Designing a minibinder against a Tannerella serpentiformis DUF4783 protein

The surface this binder covers is made almost entirely of beta strands, with a mix of charged, polar and nonpolar side chains. It belongs to a DUF4783 domain-containing protein from Tannerella serpentiformis, and the binder, a 72-residue miniprotein, lays its first two helices across it. All structures and binding changes described here are computed predictions, not experimental observations.

Target sequence: MRKLKTTILALFTAWGVYAADITPITEAMKSGNTAALSGSMYTEADVSVPGVSQRASAAEAAAILGRFFQGNPPTGFTVVHQADKNGGGFVVGKLQTASREYRVNITYVLKDGRALMQTIRIE

Starting binder sequence: NEEEEEEEEEDIKSALRNFIDMGKKAKSKEDVETKFEEFQALYPSIDKDNEELVELYKKYAKEFKELIKRFQ

This is the structural model for those sequences.
């Protein structure tokens, strides 16, 4: 494994150390598919976007994220870092939109081989 | 590339802040301990020659430990 100046997750993620398959989450993020994001959430999640931060049901989280995506249509999503620990994990990523790039932090729990988000922060 | 390293540094700082915020919102000792373990998994992504990031990580680790004590 070669050392990378940019961080292994931005360039390594194709063949780096992934603990869980988060493709449902990353595809939903880059397409702004809030129904798919809601389906990849735990029963409740902490959701934070500019101007709104609250604990929410999956349906409430989809509404919050939907309003954010309506104002900030996604054009891509890049995973910077990902790691699992103790039946959960996290993602540090970048959400590309038409206007700017947002930093994204996600934590998840693993249930039946599925990553279900417990937190998502976009800033 | 220095621009990419600067972006990576800010991404890590954002993640550290997110974890400590989650720790402050935790409602149980088990929840805060789980978040601390996830926080610790970020350490391998920190450039150990970046003294600012190392010190920030240590600061938040100390805060996490204090949060855990408050549940006892």
């Amino acid at each position: 494994m070669r050392k990378l100046k940019t961080t292994i997750l931005a360039l390594f993620t194709a063949w780096g150390v992934y603990a869980a398959d988060i493709t449902p989450i990353t595809e939903a993020m880059k397409s702004g598919n809030t129904a798919a994001l809601s389906g990849s959430m735990y029963t409740e999640a902490d959701v934070s976007v500019p101007g709104v931060s609250q604990r929410a049901s999956a349906a409430e989280a989809a509404a919050i994220l939907g309003r954010f995506f309506q104002g900030n249509p996604p054009t891509g999503f890049t995973v910077v870092h990902q790691a699992d620990k103790n039946g959960g994990g996290f993602v540090v990523g970048k959400l590309q939109t038409a206007s700017r790039e947002y930093r994204v932090n996600i934590t998840y729990v693993l249930k039946d081989g599925r990553a279900l988000m417990q937190t998502i922060r976009i800033e | 590339n220095e621009e990419e390293e600067e972006e990576e540094e800010e991404d890590i700082k954002s993640a550290l802040r997110n974890f400590i915020d989650m720790g402050k919102k935790a409602k149980s000792k088990e929840d805060v301990e789980t978040k601390f373990e996830e926080f610790q998994a970020l350490y391998p992504s920190i450039d150990k020659d970046n003294e600012e990031l190392v010190e920030l990580y240590k600061k938040y680790a100390k805060e996490f430990k204090e949060l855990i004590k408050r549940f006892q």

Each variant is built on the best design so far, called the reference, and is compared with it. The starting binder is the first reference.

The first substitution is I to V at position 12, in helix 1, where the isoleucine rests against the target's H81. The predicted call is reduced binding. The variant cannot be placed reliably on the target, so there are no new contacts to read. Valine is one carbon smaller, and it may fall short of the histidine ring. I12 stays.

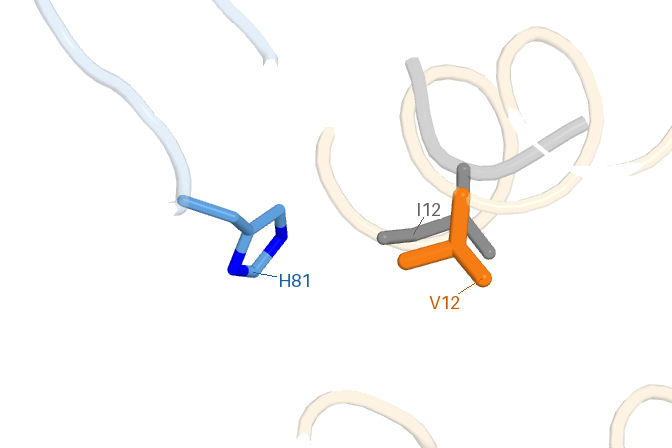
I to V at binder position 12 beside target H81, with the old side chain in gray, the new one in orange and the target in blue. Only one of the repeated predictions is pictured each time, with dashes for its possible hydrogen bonds; the text follows the consensus of the predictions, so the two can differ.

In helix 2, S to A at position 45 changes a serine that lies against the same target H81 and hydrogen bonds to it. As long as this substitution is included, the binder is expected to underperform the reference. Again no dependable bound structure emerges. Alanine is serine without its hydroxyl, which makes the missing hydrogen bond the likely cause. S45 is kept.

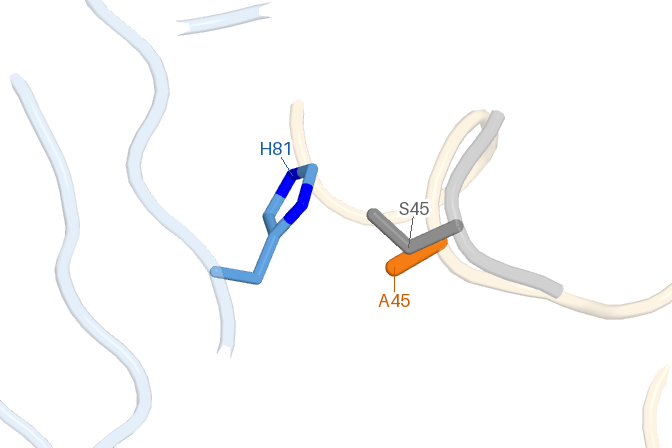
S to A at binder position 45, with target H81.

The next variant combines E to Y at position 5, E to S at position 10 and E to D at position 37. In helix 1, E5 lies against the target's K5 in a salt bridge and E10 grazes target R103; in helix 2, E37 leans on target K85 and hydrogen bonds to N86. Against the reference, the combination is predicted to be weaker. Its position on the target is uncertain, and the loss cannot be assigned to any one substitution. None is carried forward.

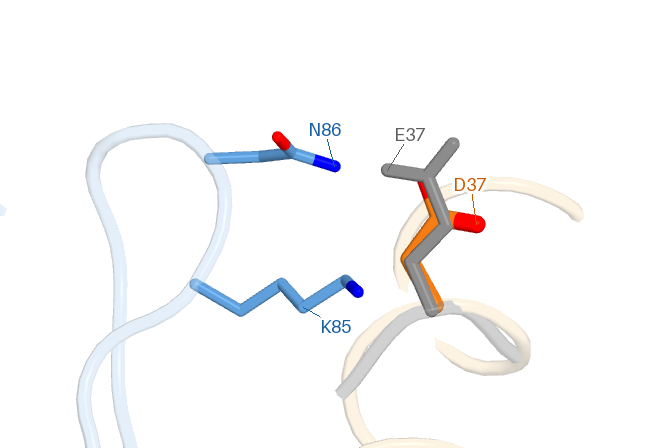
E to D at binder position 37 near target K85 and N86, with the variant laid onto the earlier design's pose.

D to E at position 21 lengthens a helix 1 side chain that forms a salt bridge with the target's R121. From what the model says, this likely has no appreciable effect on binding. The glutamate only brushes the arginine, which suggests that the salt bridge contributes little in this design, as often happens when water competes for a charge pair. The reference keeps D21.

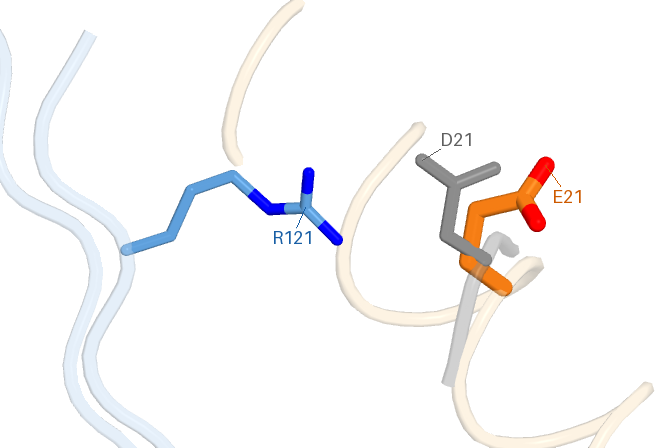
D to E at binder position 21, with target R121.

A to L at position 41 replaces a small helix 2 residue that touches the target's K85. What this produces, in the prediction, is tighter binding. The leucine keeps K85 and also reaches target A83, D84 and F90. It probably fills space that alanine leaves open, burying nonpolar surface against the phenyl ring and the hydrocarbon stem of the lysine. This variant becomes the reference.

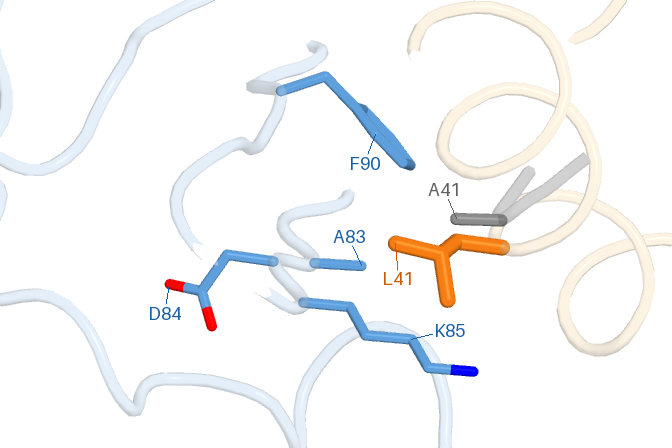
A to L at binder position 41, with target A83, D84, K85 and F90.

One turn back along helix 2 comes E to F at position 38, where the glutamate makes only glancing contact with the target's G88, G89, F90 and T107. With phenylalanine in place, the binder is predicted to outperform the reference. The ring settles onto those same residues. Glycines leave the face of a strand uncovered, and a flat ring plausibly suits that patch better than a carboxylate does. The gain comes although binder S14 and K35 lose their hydrogen bonds to target N105 and Q118, respectively, and binder L41 leaves target D84. F38 joins L41 in the reference.

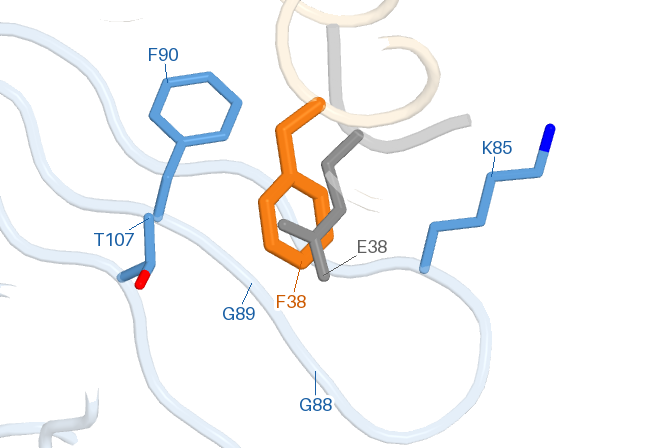
E to F at binder position 38, with target K85, G88, G89, F90 and T107.

S to G at position 14 removes a helix 1 side chain that hydrogen bonds to the target's E123. Here the prediction is reduced binding. Glycine hardly reaches target N105 or E123; elsewhere, binder E7 loses a salt bridge to target R103, and binder N18 comes away from target R121. The lost hydroxyl and glycine's tendency to loosen a helix could both contribute. S14 stays.

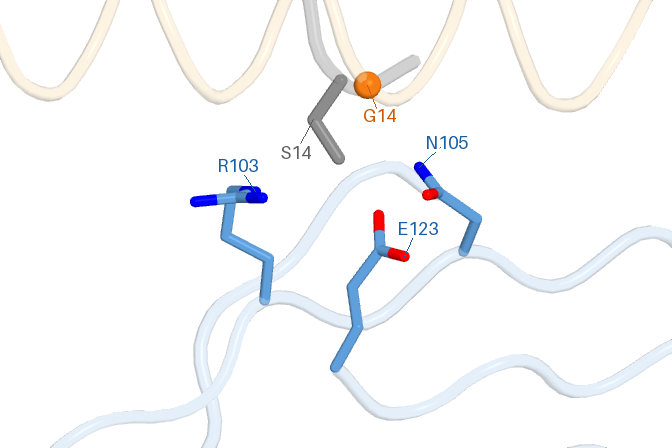
S to G at binder position 14, with target R103, N105 and E123.

Another variant carries D to E at position 11, A to G at position 15 and L to A at position 42. In helix 1, D11 forms salt bridges with the target's K94 and R103, and A15 sits on target V92; in helix 2, L42 lies against target F90. As long as these substitutions are included, the binder is expected to fall far below the reference. The model finds no convincing way to seat it. Moving a charge while trimming nonpolar contacts on both helices could undermine the interface, but the effects cannot be separated here. All three are dropped.

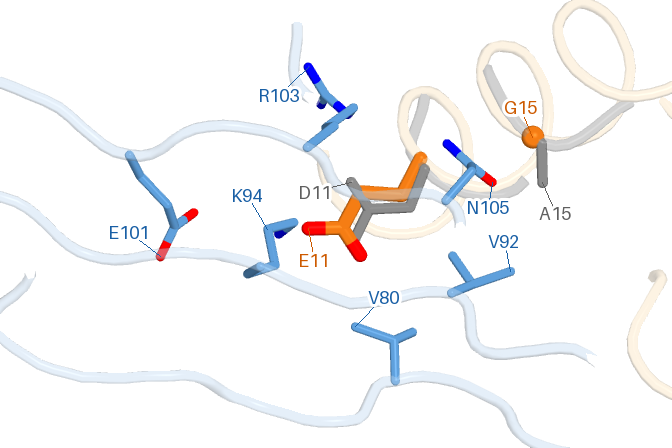
D to E at binder position 11 and A to G at position 15, laid onto the earlier design's pose, with target V80, V92, K94, E101, R103 and N105.

F to W at position 19 enlarges a helix 1 ring that rests on the target's F90. Compared with the reference, modelled binding is far weaker. There is no trustworthy complex to inspect, so the reason is a guess: the bulkier indole may not fit where the binder's helices meet the target. F19 is retained.

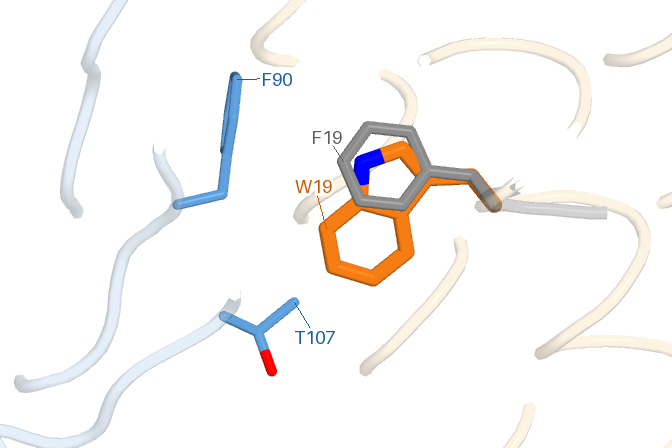
F to W at binder position 19, with target F90 and T107.

E to L at position 37 changes a helix 2 glutamate that, in the present reference, only skims the target's K85 and N86. According to the model, the substitution enhances binding. The leucine lies against K85. An acid might seem the natural partner for a lysine, but this glutamate forms no salt bridge, and leucine probably gains more by covering the lysine's methylene groups. L37 is carried forward with F38 and L41.

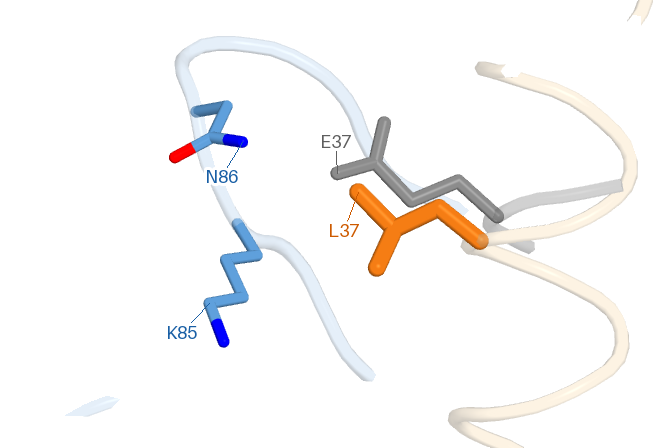
E to L at binder position 37, with target K85 and N86.

N to S at position 1 alters the loop at the binder's amino terminus, where asparagine has no lasting contact with the target. What it produces is essentially unaltered predicted binding. Serine finds no steady partner either, so the exchange presumably happens too far from the interface to matter. The reference keeps N1.

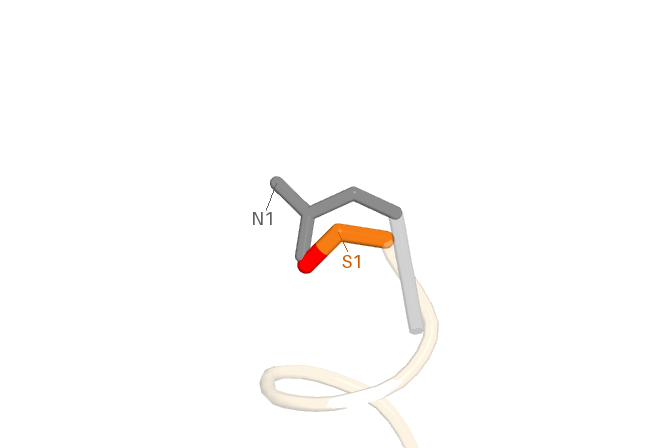
N to S at binder position 1, with no target residue close enough to be drawn.

Next come E to D at position 7, N to F at position 18 and K to M at position 35, all in one variant. In helix 1, E7 lies along the target's K94 and pairs with K94 and R103, close to the like charge of target E101, while N18 touches target N105. K35, in helix 2, has no stable target contact. With these substitutions in place, the binder is predicted to outperform the reference.

D7 keeps the salt bridges and remains near target E101. F18 spreads across target N105, I106, T107, T119 and R121, and M35 reaches target T107 as binder M22 leaves it. Binder S14 regains its hydrogen bond to target N105, and binder R17 pairs with target E123, though it also approaches the like-charged target R121, from which binder K25 withdraws. The broad footprint of F18 is an attractive explanation, but this variant cannot apportion the credit. All three substitutions enter the reference.

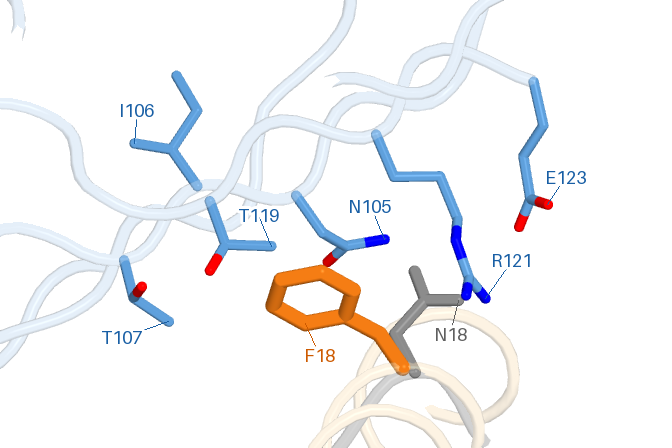
N to F at binder position 18, with target N105, I106, T107, T119, R121 and E123.

F to A at position 19 takes away the helix 1 ring that contacts the target's F90. The predicted call is greatly reduced binding. Alanine makes no persistent contact with the target; binder F18 now touches F90, while binder L41 loses it. Since tryptophan also fares very badly here, the site seems to need a side chain close to phenylalanine in size and shape. F19 stays.

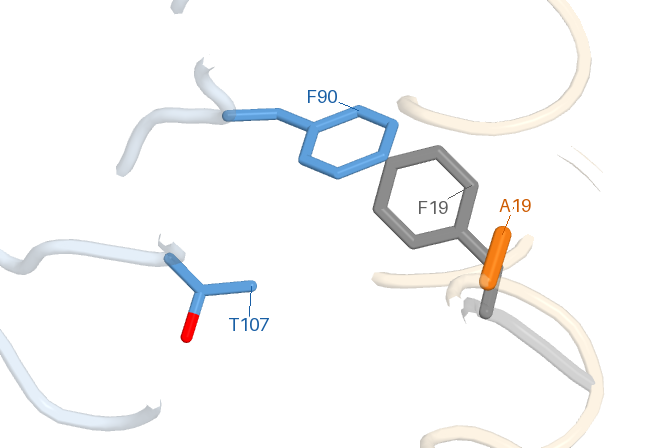
F to A at binder position 19, with target F90 and T107.

L to I at position 42 swaps in an isomer for the helix 2 leucine, which now lies against the target's H81 and F90. As long as isoleucine is there, the binder is expected to trail the reference by a wide margin. It keeps F90 but loses H81. Binder L41 also comes off target K85, binder R17 moves away from target E123 and R121, and binder K25 approaches the like charge of R121. Branching nearer the backbone may change how the helix sits, with effects that spread across the interface. L42 is kept.

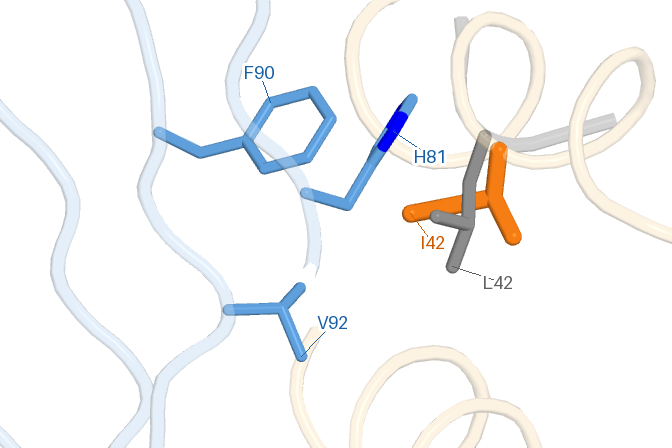
L to I at binder position 42, with target H81, F90 and V92.

F to Y at position 18 adds a hydroxyl to the helix 1 ring that covers the target's N105, I106, T107, T119 and R121. Set against the reference, predicted binding is weaker. Tyrosine hydrogen bonds to target T119 and the backbone of I120, but its close packing shrinks to N105 and R121, and binder R17 again leaves target E123 and R121. Accommodating the hydroxyl probably shifts the ring, and the new hydrogen bonds do not seem to repay the lost packing. F18 remains.

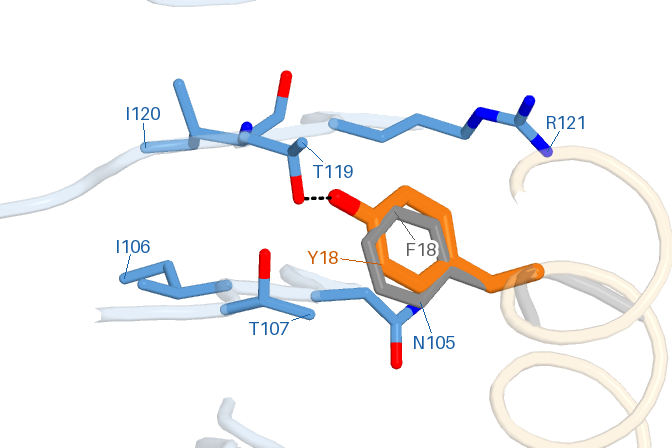
F to Y at binder position 18, with target N105, I106, T107, T119, I120 and R121.

D to M at position 11 replaces the helix 1 aspartate that pairs with the target's K94 and R103. From what the model says, this greatly diminishes binding. Methionine lies against target V80, G93, K94 and R103, but the salt bridges are gone, and binder R17 loses its pairing with target E123 along with its proximity to R121. Nonpolar contact apparently cannot stand in for a negative charge beside these basic side chains. D11 is retained.

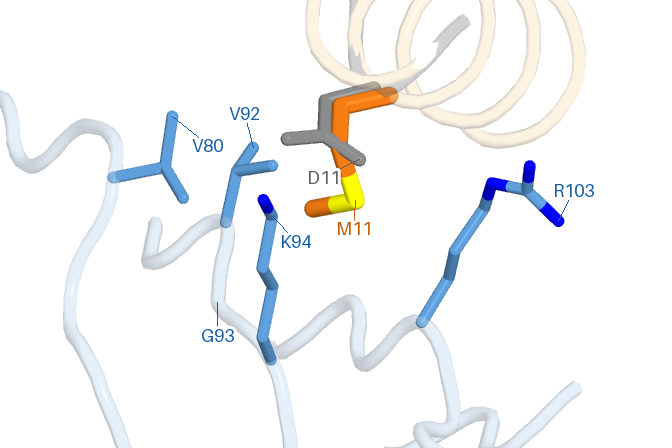
D to M at binder position 11, with target V80, V92, G93, K94 and R103.

The best design overall therefore carries E to D at position 7, N to F at position 18, K to M at position 35, E to L at position 37, E to F at position 38 and A to L at position 41. It is predicted to bind far better than the starting design, and its interface is modelled with confidence.

Final binder sequence: NEEEEEDEEEDIKSALRFFIDMGKKAKSKEDVETMFLFFQLLYPSIDKDNEELVELYKKYAKEFKELIKRFQ

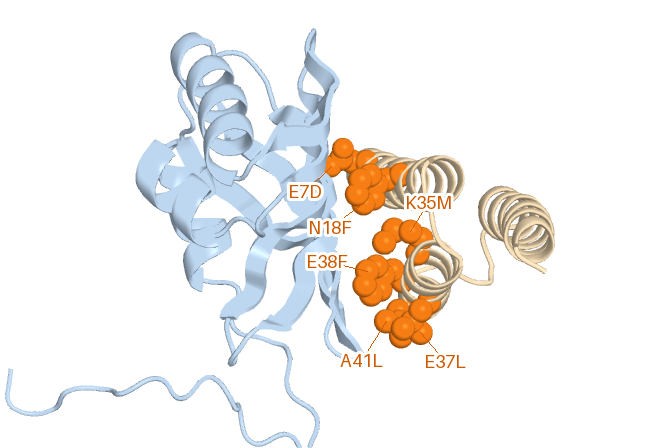
The whole final complex, with the target in pale blue, the binder in pale orange and the side chains that differ from the start as orange spheres.

For this target, the predictions favor a closely fitted nonpolar center around its F90. On the binder that means phenylalanine at position 19, leucine at 42, phenylalanine at 38 over target G88 and G89, and leucines at 37 and 41 along target K85. Phenylalanine at 18 extends the covered surface toward target T107 and T119 and is preferred to tyrosine. Binder D7 and M35 belong to a favorable combination, but their separate value is unknown.

Around that center, the predictions favor specific polar partners: aspartate at binder position 11 for target K94 and R103, serine at 14 for target N105 and E123, and serine at 45 for target H81. Binder positions 1 and 21 tolerate the conservative substitutions tried. The changes to avoid are removing the charge at 11 or the hydroxyls at 14 and 45, shortening the isoleucine at 12, making position 19 larger or much smaller, and moving the branch point of the leucine at 42.